The target is a DNA-binding MarR family transcriptional regulator from Microbacterium.

Target sequence: MSTPLQQEIGRTERVLDALLTERVLEGGPFGSVTEWVAANILAIASLTTTDLQGALAVRAGDLDVTLERMSNAGLVMIDGDRVTLSASGLSALQAGRIKTSHVASRITQAITSADREATVRTLSAVRDIASRFRESGIPAK

Starting nanobody, numbered sequentially along the chain: DVQLQASGGGSVQAGGSLRLSCVASQNILGTIGVGWYRQVPGSQRERVALIILFKRIYAGSVEGRFTISRDNAKNSIYLQMNNLKPEDSAVYYCRAYSNNPYWGQGTQVTVSS

Predicted starting complex, target first:
């Protein structure tokens, strides 16, 4: 049912998630890829839970569980509906970024800039289209 | 290494509109977020608008009046500013969030009453 492009996106995401989990997050304070991405978002800005949910593109129930664990681990502070990355969360994020920057460098060196740019354009288009259907629903025909 | 240049500022009467543009010197595709900030002399930079992954987020003071957009093909982000008020006068900066956040050169917006 899925296209070859969608299958490649899925396979690539699974490998990258496994790499992140097994080699970057293991032994550190982030319990999942979702927590890692949330920390990266919150390092940019404190957000309401609604805005964070939208930025992560996750279900509300999954976000609640994620934030509870992160708060219990001291990675975020929650004040009403506003979520802020803690100093401990920022330090943990920066430590993990050292590891991810090495991987990113190796990938960048292995792939031409033209191919990276074309790939990013394609993936951006897929995200925009998918996001629109998530918001508006999929037509019956 | 990535340089961001904001442009499109100028002087406008209250109630008017301006459209700011920000062009990257290199491909900003794949960044987790892009945004606009503004600064009045003597104050800290204030967040105006962000696109973070799937979400557009605005400061309360500009919501409904400003619209952020992104054109990845042109390596550009935009800020459409409508119904401008004197308190919107500031230097506006764009920023892309990647491994190292980058500030662009600002563009002055002056709104006269």
């Amino acid at each position: 049912m899925s296209t070859p492009l969608q299958q490649e996106i899925g396979r690539t995401e699974r490998v990258l998630d496994a790499l992140l989990t097994e080699r970057v997050l293991e032994g550190g304070p982030f319990g999942s890829v979702t927590e890692w991405v949330a920390a990266n978002i919150l390092a940019i800005a404190s957000l309401t839970t609604t805005d964070l949910q939208g930025a992560l593109a996750v279900r509300a129930g999954d976000l609640d569980v994620t934030l509870e664990r992160m708060s219990n681990a001291g990675l975020v502070m929650i004040d009403g509906d506003r979520v802020t990355l803690s100093a401990s969360g920022l330090s943990a994020l920066q430590a993990g970024r050292i590891k991810t920057s090495h991987v990113a460098s190796r990938i960048t060196q292995a792939i031409t800039s033209a191919d990276r740019e074309a790939t990013v354009r394609t993936l951006s288009a897929v995200r925009d289209i998918a996001s629109r259907f998530r918001e508006s629903g999929i037509p019956a025909k | 290494d990535v340089q961001l240049q904001a442009s499109g500022g100028g002087s406008v009467q209250a109630g008017g509109s301006l459209r700011l543009s920000c062009v990257a010197s290199q491909n900003i595709l794949g960044t987790i977020g892009v945004g606009w900030y503004r600064q009045v002399p003597g104050s800290q930079r204030e967040r105006v608008a962000l696109i973070i992954l799937f979400k557009r987020i605005y400061a309360g003071s500009v919501e409904g009046r400003f619209t952020i957009s992104r054109d990845n093909a042109k390596n550009s982000i935009y800020l459409q500013m409508n119904n401008l008020k004197p308190e919107d006068s500031a230097v506006y900066y764009c920023r892309a969030y990647s491994n190292n956040p980058y500030w662009g050169q600002g563009t002055q917006v002056t709104v006269s009453s």

All structures and outcomes here are computed, so any effect on binding is a prediction rather than a measurement.

## Mutant 1: L50V+F54K

In the nanobody's CDR2, L50 grazes target I44 and A45, while F54 rests against target A57. The mutant ranks far lower than the starting design and has no reliable placement. Either the shorter side chain or the swap of a ring for a charge could be responsible.

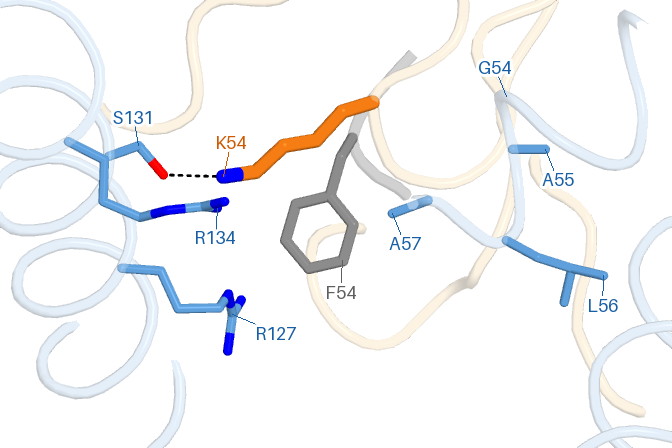
F54K near target A57 and R127, with the old side chain gray, the new one orange and target residues blue. Dashes in these pictures mark polar contacts in a single prediction; the discussion ignores those that don't recur across predictions.

## Mutant 2: F54Y+Y97I

F54, beside target A57, gains a hydroxyl, and CDR3's Y97, which lies against target I44, loses its ring. The ranking falls far below the start. Without a trustworthy pose, neither change can be singled out.

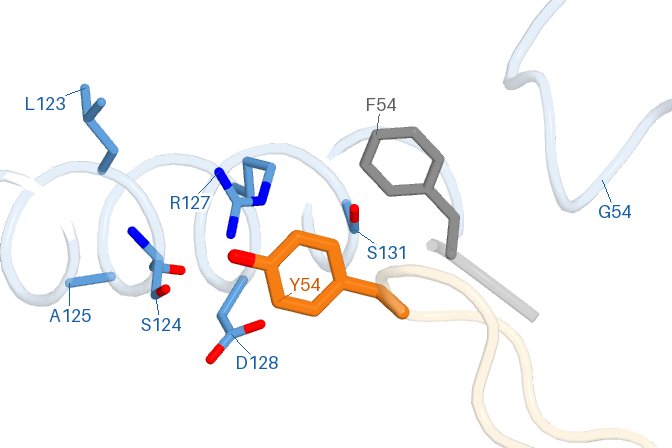
F54Y laid onto the earlier pose, near target S124, R127 and D128.

## Mutant 3: L29D+G30S

In CDR1, L29 leans on target V120, and G30 has no stable partner. This mutant ranks about level with the start, which remains the current lead. D29 still meets V120 and S30 finds nothing, suggesting that this edge does not need leucine's hydrophobic bulk.

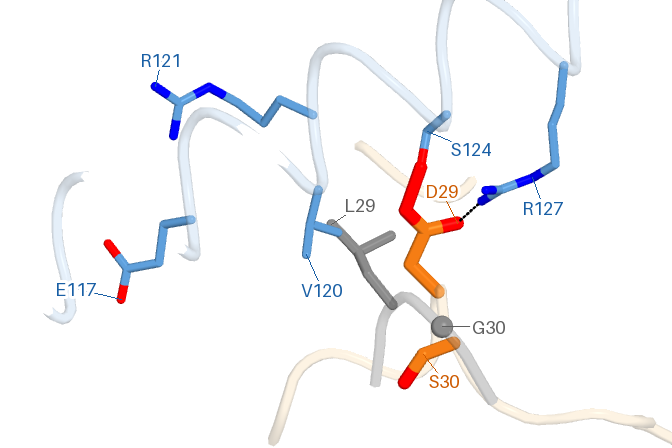
L29D+G30S near target E117, V120 and R121.

## Mutant 4: I52Y

CDR2's I52 sits between I41 and A55, on two target helices. With tyrosine, the design ranks far lower. The model cannot place it convincingly, probably because the ring is too large for this hydrophobic space.

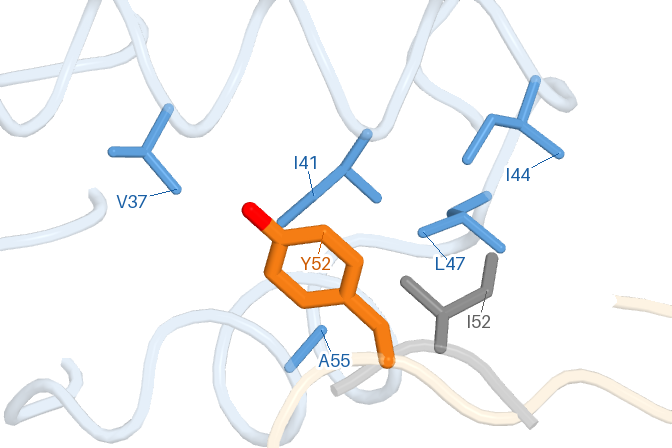
I52Y among target I41, I44, L47 and A55.

## Mutant 5: L50Y

The binder's L50 only brushes target I44 and A45. Tyrosine ranks lower, with an uncertain pose. Such light contact does not explain the drop, though a bulky ring may disturb the neighboring binder residues.

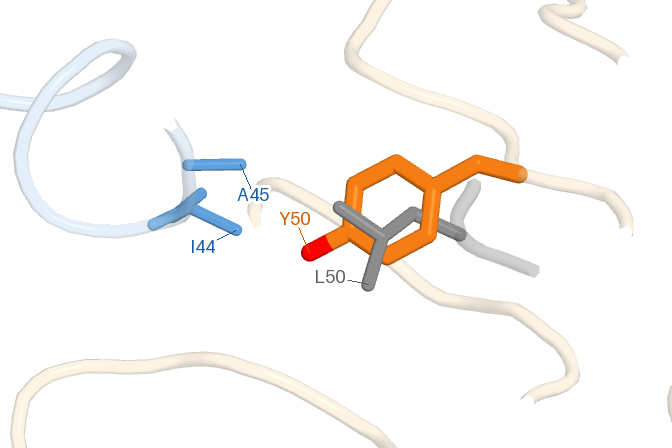
L50Y beside target I44 and A45.

## Mutant 6: I52R+F54R

Arginines replace I52, which contacts target I41 and A55, and F54, which contacts target A57. The pair ranks far lower, and no dependable complex emerges. Long, charged side chains are plausibly a poor match for these nonpolar partners.

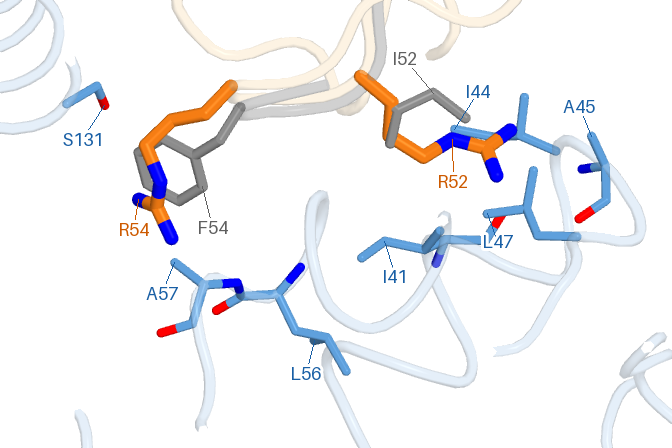
I52R+F54R laid onto the earlier pose, near target I41, I44 and A57.

## Mutant 7: I32L+L53N

CDR1's I32 covers target N40, I41 and I44, and CDR2's L53 also meets that I41. The mutant ranks higher and becomes the current lead. L32 keeps N40 and I44, while N53 hydrogen bonds to the backbone of target A55. Binder L29 loses target V120. The new bond may supply the gain, although leucine's different branching could contribute.

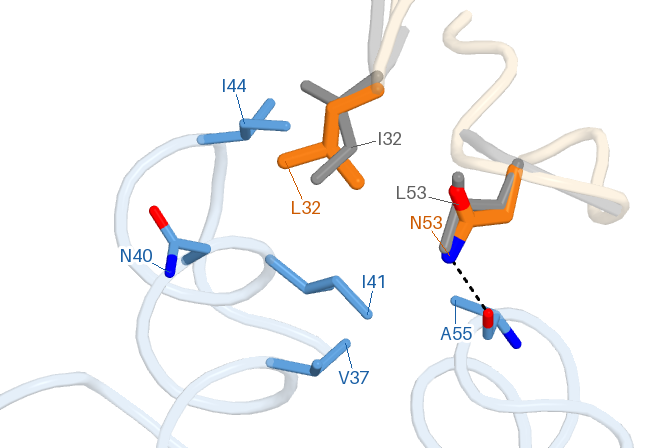
I32L+L53N with target N40, I41, I44 and A55.

## Mutant 8: I57Y+Y97N

I57 in CDR2 lies against target L47 and D51, and Y97 against target I44. Against the current lead, the mutant ranks far lower and docks unreliably. Crowding at binder position 57 is one possibility, but the two changes cannot be separated.

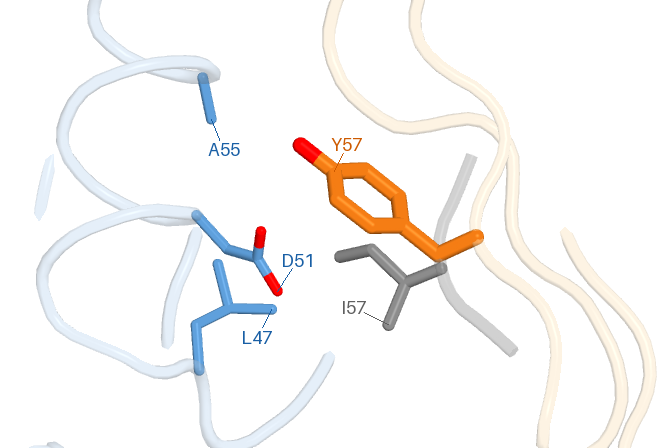
I57Y near target L47, D51 and A55.

## Mutant 9: K55Y

CDR2's K55 runs along target D51, G54 and A55, and formed a salt bridge with D51 in the starting design. Tyrosine ranks higher and joins the current lead. Y55 keeps all three neighbors and hydrogen bonds to D51, though framework R47 loses contact with target A45. The ring probably lies well on the flat helix surface left by glycine and alanine, while its hydroxyl can satisfy the aspartate.

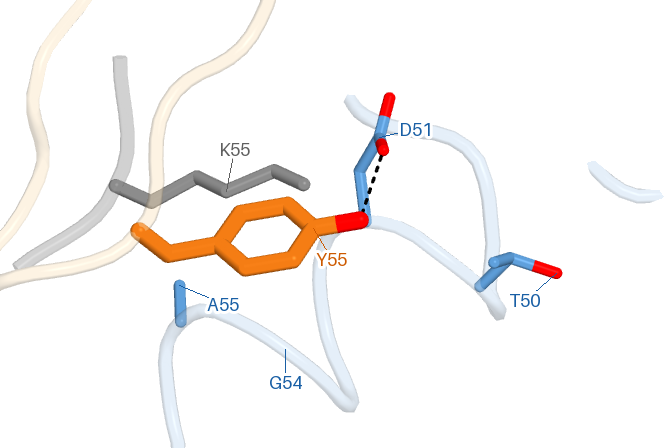
K55Y against target T50, D51, G54 and A55.

## Mutant 10: L50F+I57V

L50 skims target I44 and A45, while I57 contacts target L47 and D51. Together the changes rank lower. F50 presses on I44, and V57 keeps D51 but loses L47, which binder I52 now reaches. The cost may come from the shorter valine or, as with L50Y, from a ring at position 50.

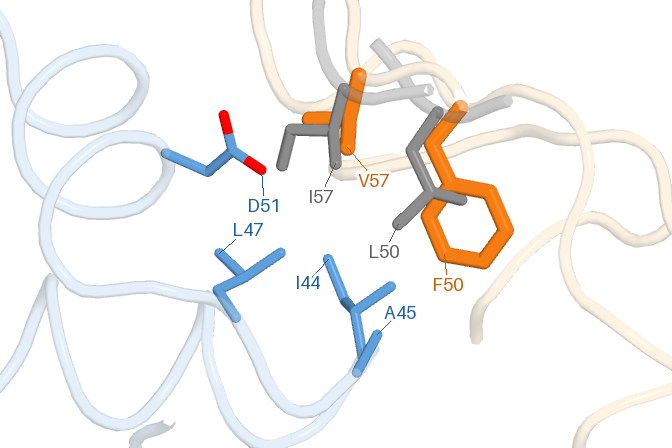
L50F+I57V with target I44, A45, L47 and D51.

## Mutant 11: L32I+R56W

L32, now against target N40, I41 and I44, reverts to isoleucine, and tryptophan replaces CDR2's R56, which makes a salt bridge with target E135. This ranks lower than the current lead. I32 misses I41, and W56 finds no lasting partner. Losing either the packing or the charge pair could account for it.

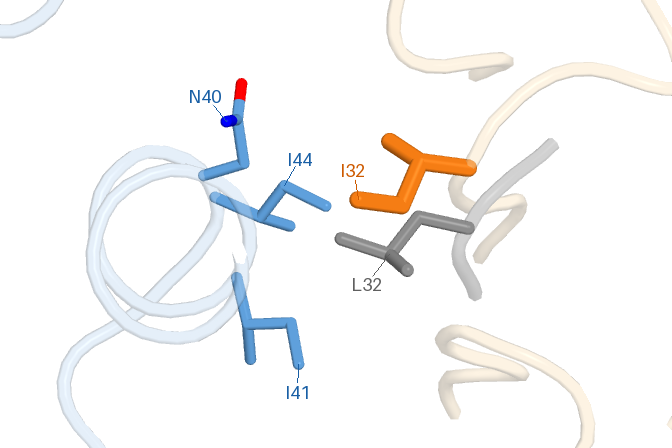
L32I against target N40, I41 and I44.

## Mutant 12: N27L+I52K

CDR1's N27 just reaches target V120, whereas I52 nestles among target I41, I44 and A55. The mutant ranks far lower, and its position on the target is unresolved. Burying lysine among hydrophobic residues is the likelier problem, though N27L is not tested alone.

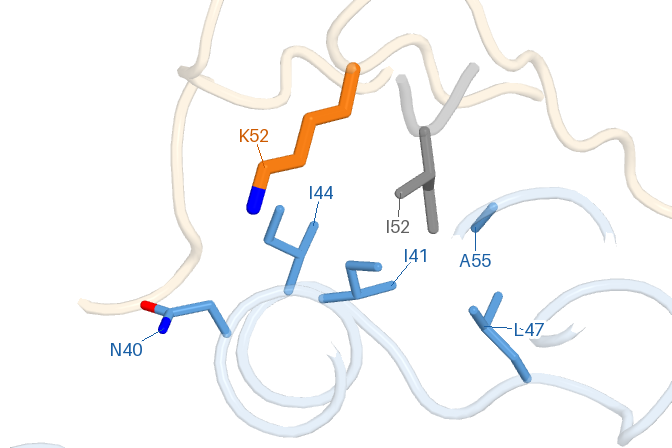
I52K among target I41, I44, L47 and A55.

## Mutant 13: I52V

The same I52, touching target I41, I44 and A55, is shortened by one carbon. The ranking is essentially unchanged, and the current lead keeps isoleucine. V52 retains only I41, so a compact hydrophobic side chain seems to matter more than filling the space completely.

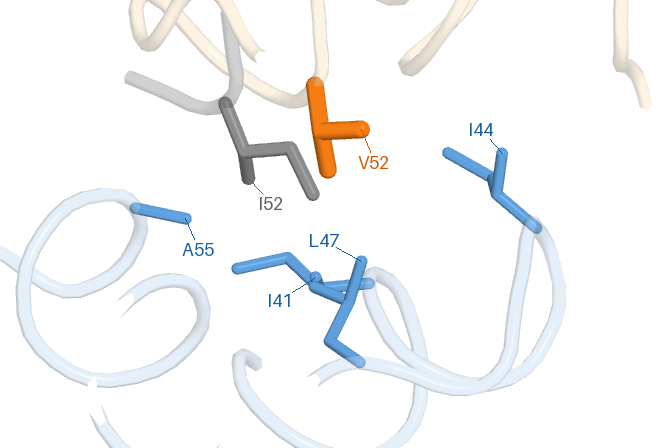
I52V near target I41, I44, L47 and A55.

## Mutant 14: L29A+Y97S

Two large side chains shrink: L29, again touching target V120, and Y97, on target I44. The result ranks higher, and both changes enter the current lead. The backbone of A29 hydrogen bonds to target R127. S97 only grazes I44, but CDR3's R95 gains a hydrogen bond to that target residue's backbone. Removing bulk may let the loops settle closer, although neither change can be credited alone.

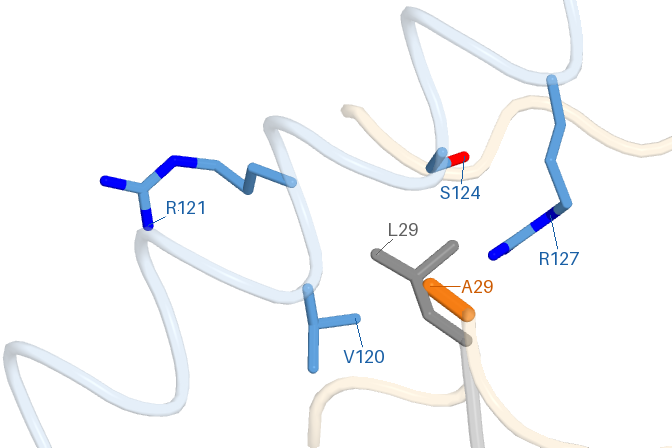
L29A near target V120, S124 and R127.

## Mutant 15: G33R+L50V

CDR1's G33 lightly touches target I44, and L50 lightly touches target A45. This combination ranks far lower and yields no credible pose. There may be no room for arginine so close to I44, but L50V also appeared in the first mutant and could share the blame.

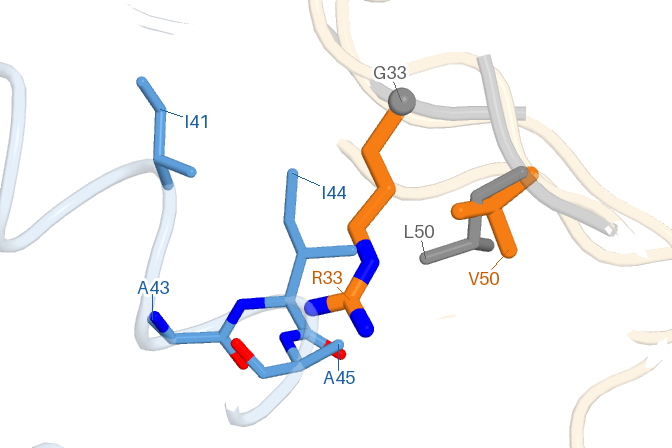
G33R+L50V laid onto the earlier pose, near target I44 and A45.

## Mutant 16: R95K

The binder's R95 hydrogen bonds to the backbone of target I44. Lysine ranks about the same, so arginine stays. K95 makes only glancing contact with I44, which suggests that this bond is not essential.

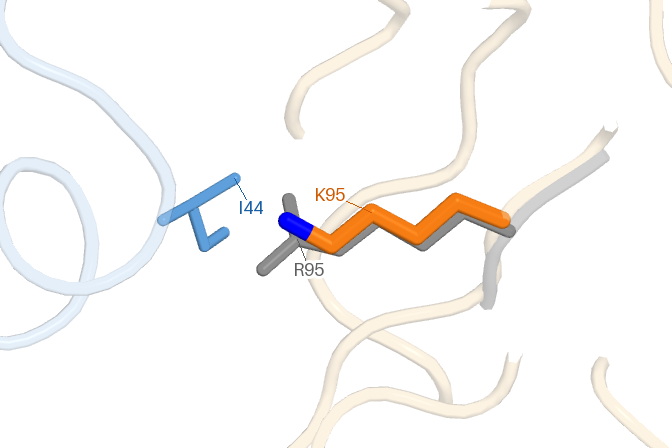
R95K beside target I44.

## What this target wants

The best design carries L29A+I32L+L53N+K55Y+Y97S and ranks far higher than the start, with a moderately confident predicted interface.

Final sequence: DVQLQASGGGSVQAGGSLRLSCVASQNIAGTLGVGWYRQVPGSQRERVALIINFYRIYAGSVEGRFTISRDNAKNSIYLQMNNLKPEDSAVYYCRASSNNPYWGQGTQVTVSS

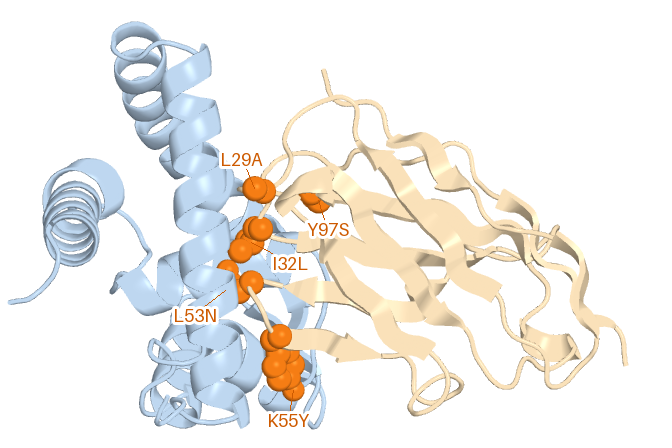
The final complex, with the target pale blue, the binder pale orange and side chains that differ from the start as orange spheres.

The predictions favor aliphatic side chains over the target's hydrophobic patch of I41, I44, L47 and A55: leucine at binder position 32, isoleucine or valine at 52, and isoleucine at 57. Beside these, they favor tyrosine at 55, lying along the target helix and bonding to its D51, and asparagine at 53, reaching the backbone of target A55. Small residues at binder positions 29 and 97 are favored as a pair. At the rim, binder F54 now rests on target R127, while binder N72 and N99 hydrogen bond to target S124 and R97, respectively.

The clearest things to avoid are tyrosine at binder positions 50 and 52 and, on the evidence of paired changes, positive charge at 52. Every mutant that replaces G33, L50, F54, R56 or I57 ranks lower, so the predictions favor keeping them, though only L50 was changed alone.